# Minibinder variants against Myxococcia dihydrofolate reductase

The target was dihydrofolate reductase from Myxococcia, the enzyme that reduces dihydrofolate to tetrahydrofolate. The site comprised a helix and nearby loops, where hydrophobic side chains lay among lysines and arginines.

Target sequence: MSFDVVVAADLEWGIGKANGLPWPKLPGDLAHFKRVTSAAAEGKRNAIIMGRKTWESTEVRGRPLPKRLNVVITRGTLSVPDGVLVAGSIDAALARVGEVADIDTTFIVGGAQIFTDAFAHTQLRYVYLTRVQGRFGCDTRIPDLDNEADLTAVAWSGACEGEDNGVRYRIDRLAR

Starting 68-residue minibinder: DDFSDAEIEKLLNEEFKFFARYALSAESDEEFFETLRKLKRAGALDAEEVRIVVRVRRDPSLRPLFED

Here is the predicted structure of the unmutated complex.
């Protein structure tokens, strides 16, 4: 089954610092995330797949994002709320999602290792990329999607620019 | 109808808490409702969540549920 990625990265392809996002919270970007990951065909819902560090981060705090099937990737044991799934890899997570009848779109939403694996995956369809226009001293990075990935911007009505809390950003959709 | 405190607690998550606090930071009712309209248009809050935030604005005893 195909999947999409939703990711925000700064000018150095940084995505995280300590246990969270390295920039001030950006309401417009968070709204974009919620809108894209929640938009499903009538009668269906979307799935979101994340690594354990992202699940435990200040952005999630082990609370499932509502109205979406949450899947956590870990090789260890993890106790999760009812309705949350656990899997050992991206392929295992995709297989678990494929067993659920009412799933429309599947998104991978972090962290760095999961993204790196996703960008090399043959089932990757779209990357929803927020380009955060700054350098935030990140300790966690993804590959340079402009030079190290076979991805280019594609037409999409949701493409936009924004600025929140003094931080500019641009949102595009990429595909192979 | 209104959600019980227990029903509100079941809906809490970091996305909702962030947008709720963002709207609740408005000093005037005019700014508050304008912010809610913008958030709903952007997909940040759905209709159910908007109703909860309006209730929290009117009932300060609910505010602690949205902190931290």
């Amino acid at each position: 089954m195909s999947f999409d990625v939703v990711v925000a990265a700064d000018l150095e392809w940084g995505i995280g610092k300590a246990n969270g996002l390295p920039w001030p919270k950006l309401p417009g970007d968070l709204a974009h995330f919620k809108r894209v990951t929640s938009a499903a065909a009538e009668g269906k819902r979307n799935a979101i797949i994340m690594g354990r560090k992202t699940w435990e981060s200040t952005e999630v705090r082990g609370r499932p994002l509502p109205k979406r099937l949450n899947v956590v990737i870990t090789r260890g044991t993890l106790s999760v709320p009812d309705g949350v799934l656990v899997a050992g890899s991206i392929d295992a997570a995709l297989a678990r999602v494929g067993e659920v009848a009412d799933i429309d779109t599947t998104f991978i939403v972090g962290g760095a290792q999961i993204f790196t694996d996703a960008f090399a995956h043959t089932q990757l369809r779209y990357v929803y990329l927020t380009r955060v226009q700054g350098r935030f001293g990140c300790d966690t990075r993804i590959p340079d999607l402009d030079n190290e990935a076979d991805l280019t911007a594609v037409a999409w009505s949701g493409a936009c620019e924004g600025e929140d809390n003094g931080v500019r950003y641009r949102i595009d959709r990429l595909a192979r | 109808d209104d959600f019980s405190d227990a029903e509100i607690e079941k809906l809490l998550n970091e996305e909702f808490k962030f947008f709720a606090r963002y709207a609740l930071s408005a000093e005037s009712d005019e700014e508050f409702f304008e912010t809610l309209r913008k958030l709903k248009r952007a997909g940040a809050l759905d209709a159910e969540e908007v109703r909860i935030v309006v209730r929290v604005r009117r009932d300060p005893s609910l505010r602690p549920l949205f902190e931290d």

All structures and outcomes here were computed, and none reflects a measured affinity.

In the starting model, the binder's second helix set Phe18 and Phe19 against target Pro27 and Leu30, while its Glu14 and Glu15 formed salt bridges with target Arg61 and Arg68, respectively. Each variant was built on and compared with the reference, meaning the best design up to that point.

## The central helix and its supporting loop

Phe19Leu, Leu45Ile and Glu48Asp together were predicted to be detrimental to binding, and the start remained the reference. Binder Phe19 had rested on target Pro27, Leu30 and Ala31, whereas binder Leu45 and Glu48 only grazed target Lys34 and Lys67. The variant could not be placed reliably. Leucine may have covered the hydrophobic patch less fully than the ring, though that mutation was not tested alone.

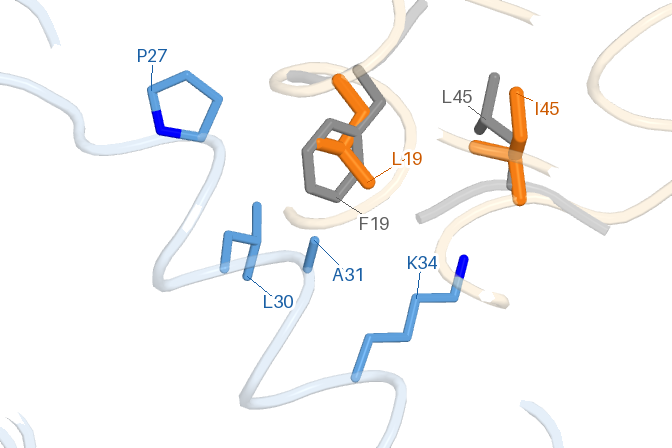
Phe19Leu and Leu45Ile near target Pro27, Leu30, Ala31 and Lys34, with old side chains gray, new ones orange and target residues blue. In every panel, a dashed line is a polar contact in that particular model; some don't hold up in repeat predictions, and the text doesn't count them.

In silico, Asp5Glu, Ala42Gln and Leu45Trp raised affinity, and this variant became the reference. Binder position 5, in the first helix, had no lasting target contact either way. Position 42, in the binder's third helix, kept its backbone hydrogen bond to target Arg35, and loop position 45 still only brushed target Lys34. The contacts did not explain the gain.

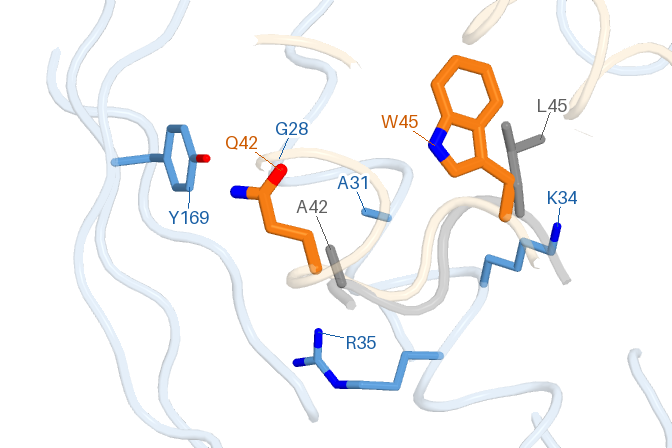
Ala42Gln and Leu45Trp near target Ala31, Lys34 and Arg35.

## The arginine loop and the hydrophobic patch

The variant with Glu14Asp and Leu39Arg was predicted to bind far worse than the reference and was dropped. Binder Glu14 had lain against target Val60 and Arg61, pairing with the arginine's charge, while binder Leu39 in the third helix just reached target Pro27. No dependable pose emerged. Aspartate keeps the charge but is one carbon shorter, so lost reach was a plausible cause, as was adding arginine near a basic site.

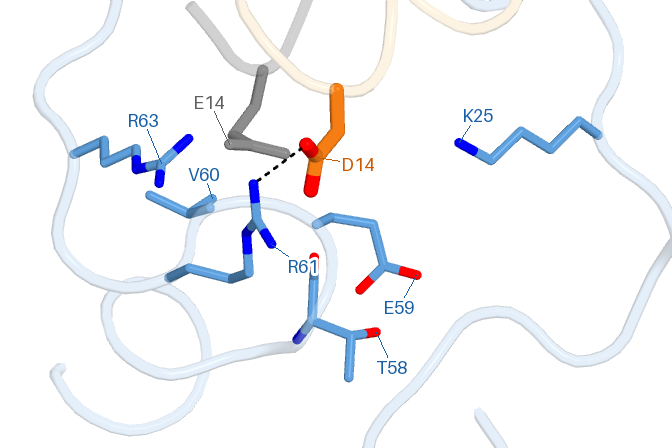
Glu14Asp beside target Glu59, Val60, Arg61 and Arg63.

When Phe18Tyr and Asp68Pro were introduced, predicted binding improved, and both were carried forward. Binder Tyr18 kept the ring's contacts with target Lys25, Pro27 and Leu30 and added a hydrogen bond to the backbone of target Leu26. At the binder's C terminus, proline replaced a salt bridge to target Arg61 with packing against it, and binder Glu14 moved from that arginine to target Arg63. Either mutation could have supplied the gain.

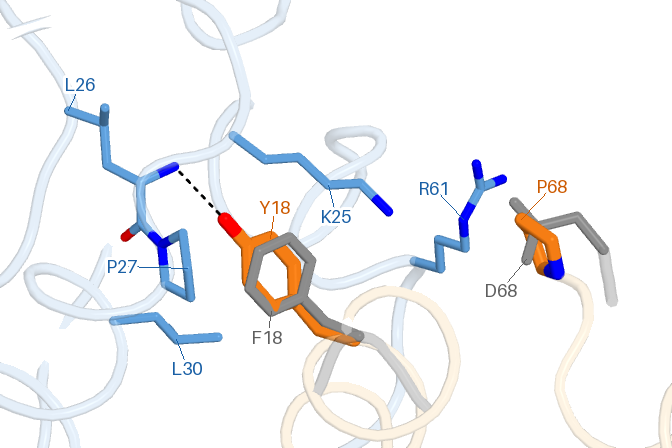
Phe18Tyr and Asp68Pro with target Lys25, Leu26, Pro27, Leu30 and Arg61.

Lys17Arg, Tyr18Phe and Gln42Lys were computed to be strongly detrimental to binding, so the reference stood. Binder position 17 still held a positive charge near target Arg63, and Phe18 kept its packing but lost the bond to target Leu26. Binder Lys42 made only glancing contacts in place of the backbone hydrogen bond to target Arg35. A salt bridge from binder Lys38 to target Asp164 also disappeared, and these polar losses may have added up.

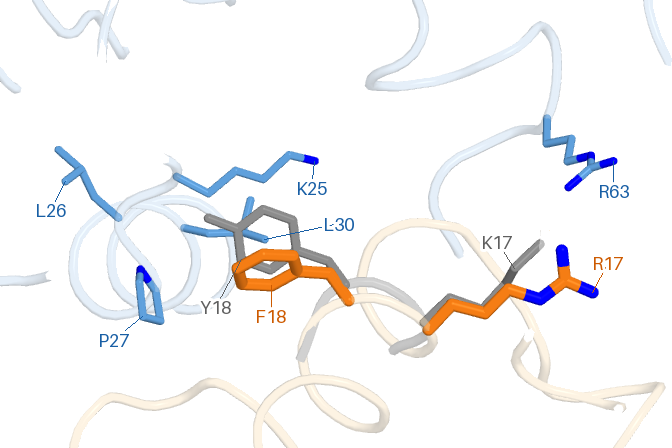
Tyr18Phe and Lys17Arg with target Lys25, Leu26, Pro27, Leu30 and Arg63.

In silico, Glu14Gln, Phe19His and Glu49His lowered affinity sharply and were not kept. In the reference, binder Glu14 paired with target Arg63, and binder Glu49, in the fourth helix, with target Lys34. The variant's placement was uncertain, but it removed both acids and made a hydrophobic contact residue more polar, any of which could have hurt.

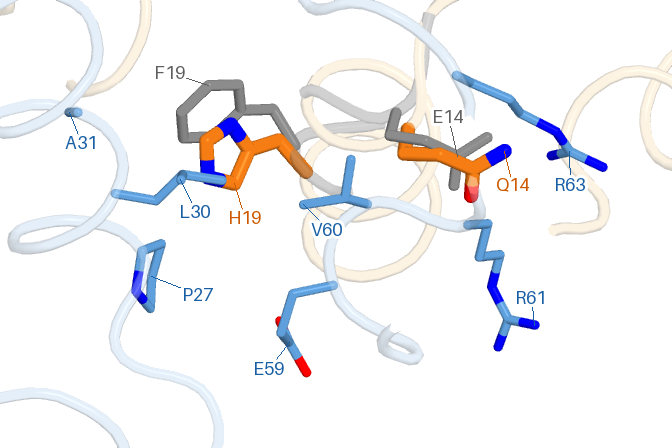
Phe19His and Glu14Gln, laid onto the earlier design's pose, near target Pro27, Leu30, Ala31, Arg61 and Arg63.

## The binder's loops and neighboring helix positions

With Asn13Ser and Trp45Leu, the design was predicted to bind better and became the reference. Both binder loop positions kept their contacts, 13 against target Pro66 and 45 lightly against target Lys34. However, the pose shifted: binder Glu14 left target Arg63 for target Glu59, Val60 and Arg61, and binder Tyr18 lost its bond to target Leu26. The gain may have come from this reseating, and that hydrogen bond was apparently dispensable.

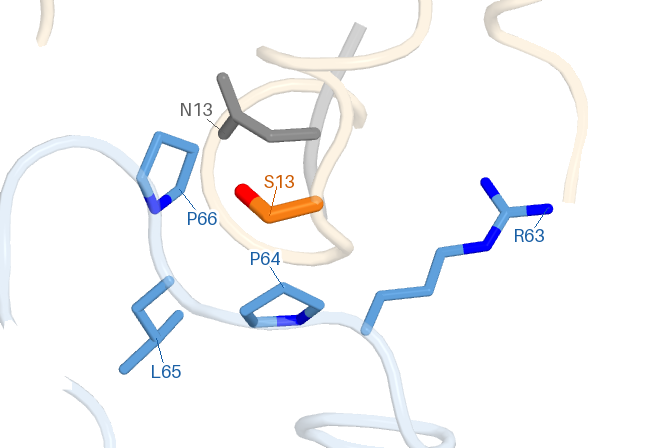
Asn13Ser beside target Arg63, Pro64, Leu65 and Pro66.

When Ser13Tyr, Tyr18Trp and Glu49Tyr were introduced, modelled binding was greatly weakened, and the reference was retained. No trustworthy pose was obtained. Larger rings may have fitted poorly where binder Ser13 met target Pro66 and binder Tyr18 met target Lys25, Pro27 and Leu30. Tyrosine at binder position 49 also lacked the charge that had paired with target Lys34.

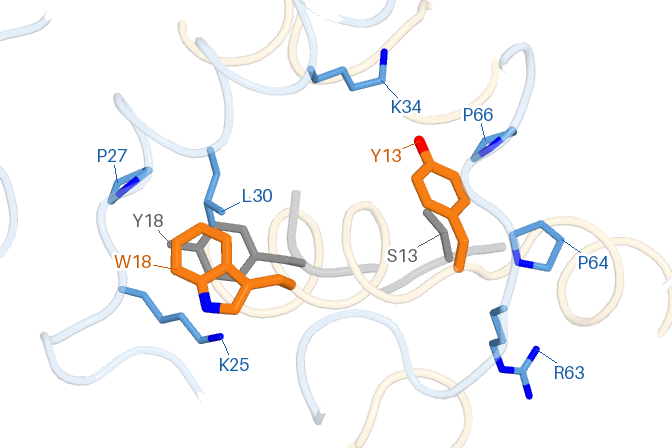
Tyr18Trp and Ser13Tyr near target Lys25, Pro27, Leu30 and Pro66.

Leu12Gln, Glu14Leu and Leu45Lys were predicted to be highly detrimental to binding and were discarded. Binder Leu12 had only skimmed target Arg63 and Pro64, and the variant had no reliable placement. Leucine could not replace the salt bridge from binder Glu14 to target Arg61, and a lysine at binder position 45 might have been repelled by target Lys34.

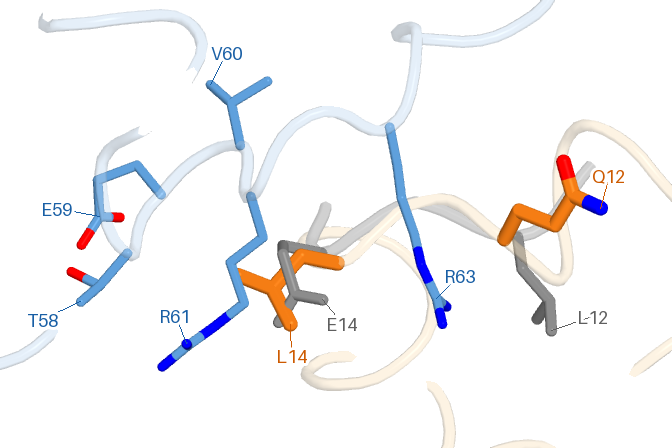
Glu14Leu and Leu12Gln, laid onto the earlier design's pose, near target Glu59, Val60, Arg61 and Arg63.

In silico, Lys10Val and Gly43Tyr lowered affinity greatly, leaving the reference unchanged. Binder Val10 reached target Pro66, where lysine had made no stable contact. Binder Tyr43 lay against target Pro27, Gly28 and Ala31, whereas glycine had hardly touched the target, and binder Ala44 moved from target Ala31 to Arg35. Despite the new packing, the binder's loop may have needed glycine's small size or backbone freedom.

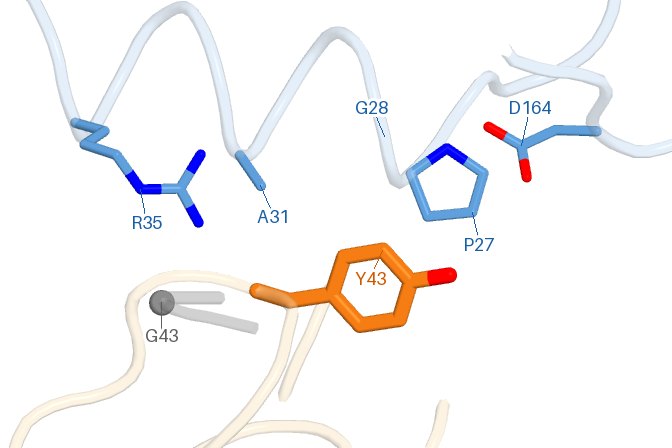
Gly43Tyr near target Pro27, Gly28, Ala31 and Arg35, with the old binder laid onto the new pose.

## The flanks of the interface

The variant with Leu11His, Tyr22His and Leu45Phe was expected to bind worse and was set aside. Binder position 11 stayed in light contact with target Pro66 and Lys67, as did binder position 45 with target Lys34. In the second helix, binder His22 lost tyrosine's slight contact with target Pro27, and binder Ala44 came off target Ala31. Looser packing along the target helix was a possible cause.

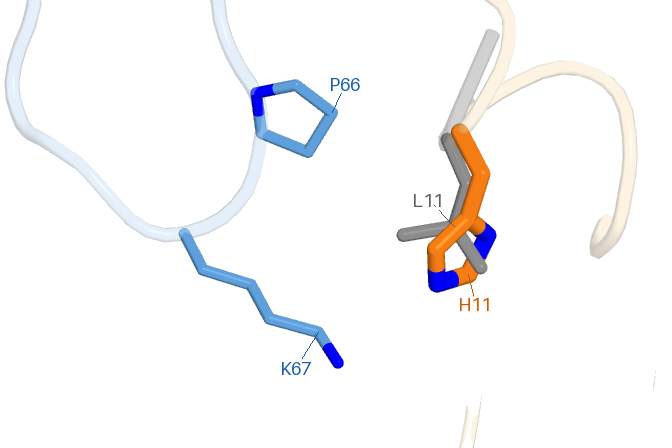
Leu11His beside target Pro66 and Lys67.

When Leu11Ala and Lys17Glu were introduced, predicted binding was weakened, and neither was kept. Binder Glu17 turned a like-charge approach to target Arg63 into a salt bridge, and binder Glu14 paired with the same arginine. However, binder Ala11 no longer reached target Lys67, and binder Ala44 lost target Ala31. Exposed salt bridges often contribute little, and these may not have offset the lost packing.

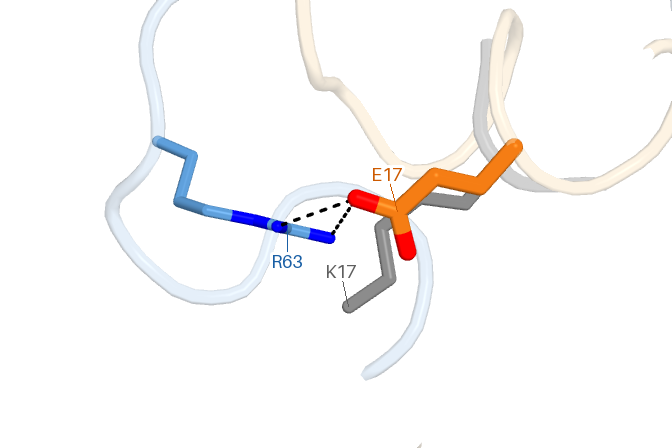
Lys17Glu beside target Arg63.

Lys10Phe and Glu14Asp were computed to be severely detrimental to binding, and the reference stood. Binder Phe10 gained contact with target Pro66, but binder Asp14 only grazed target Thr58, Glu59 and Arg61, without glutamate's packing or salt bridge. Binder Glu15 exchanged target Leu65 for Phe33, and binder Ala44 left target Ala31. This again suggested that aspartate was too short, although it was not tested alone.

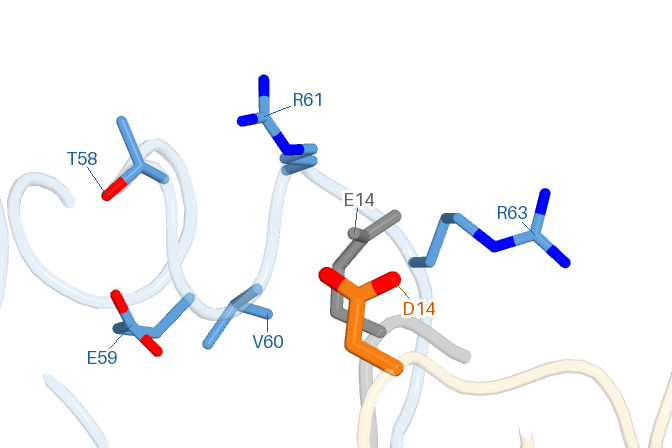
Glu14Asp with target Thr58, Glu59, Val60, Arg61 and Arg63.

In silico, Leu45Glu, Asp46Asn and Glu48Arg lowered affinity steeply and were rejected. Binder Asp46 in the loop and Glu48 in the fourth helix had both formed salt bridges with target Lys67. The variant could not be positioned with confidence, but neutralizing one acid and reversing the other probably made this region a poor partner for that lysine.

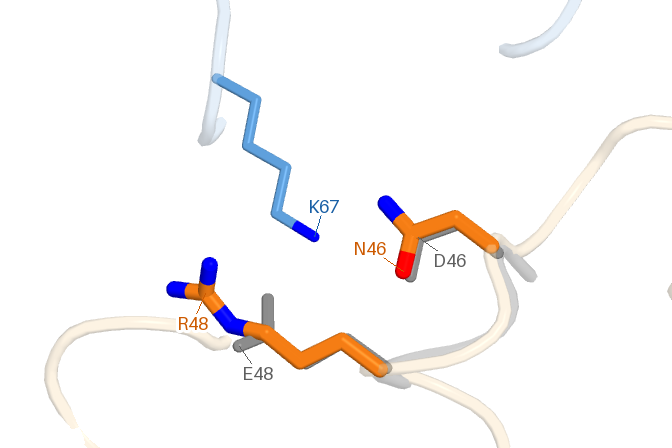
Asp46Asn and Glu48Arg, laid onto the earlier design's pose, beside target Lys67.

With Leu11His, Tyr22Met and Arg55Gln, the design was predicted to bind better, and all three were kept. Binder Met22 settled against target Pro27, which tyrosine had only brushed. Binder His11 retained light contact with target Pro66 and Lys67, and binder position 55, in the fourth helix, had no persistent contact before or after. A closer fit by the flexible, nonpolar methionine was a plausible explanation, though no variant isolated it.

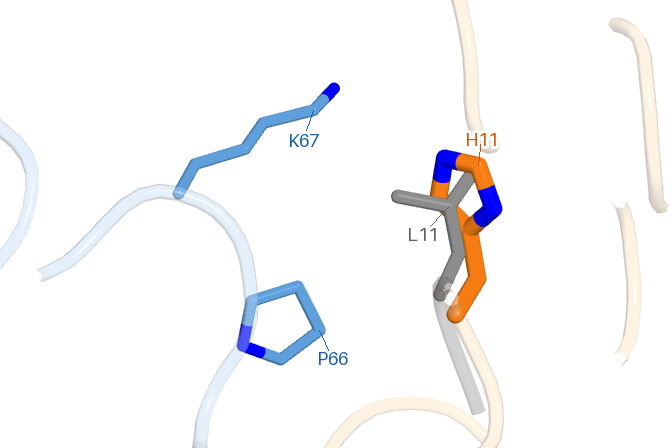
Leu11His with target Pro66 and Lys67.

## The whole interface

This last variant was the best overall, with a confidently modelled interface and far better predicted binding than the start. It carried Asp5Glu, Leu11His, Asn13Ser, Phe18Tyr, Tyr22Met, Ala42Gln, Arg55Gln and Asp68Pro.

Final sequence: DDFSEAEIEKHLSEEFKYFARMALSAESDEEFFETLRKLKRQGALDAEEVRIVVQVRRDPSLRPLFEP

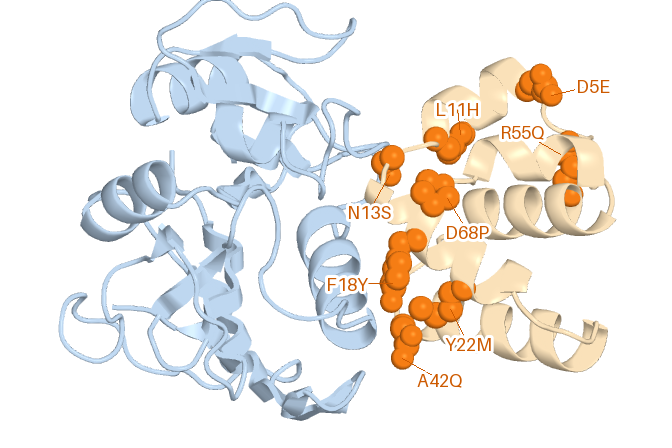
The final complex, with the target pale blue, the binder pale orange and side chains that differ from the start as orange spheres.

The predictions favored a hydrophobic helix face bordered by acids. Binder Tyr18, Phe19 and Met22 together covered target Pro27, Leu30 and Ala31. Around them, binder Glu14 paired with target Arg61, binder Glu15 with target Arg68, binder Asp46 and Glu48 with target Lys67, and binder Glu49 with target Lys34. The binder's small Ser13 fitted against target Leu65 and Pro66, while its Gln42 and Ala44 made backbone hydrogen bonds to target Arg35 and Lys34.

Because mutations came in groups, preferences at single positions remained inferences. On the binder, the predictions favored keeping glutamate at 14, phenylalanine at 19, glycine at 43 and acids at 46, 48 and 49. They disfavored variants that shortened or neutralized Glu14, made the hydrophobic face more polar with histidine, or added large rings at 13 or 43 or tryptophan at 18.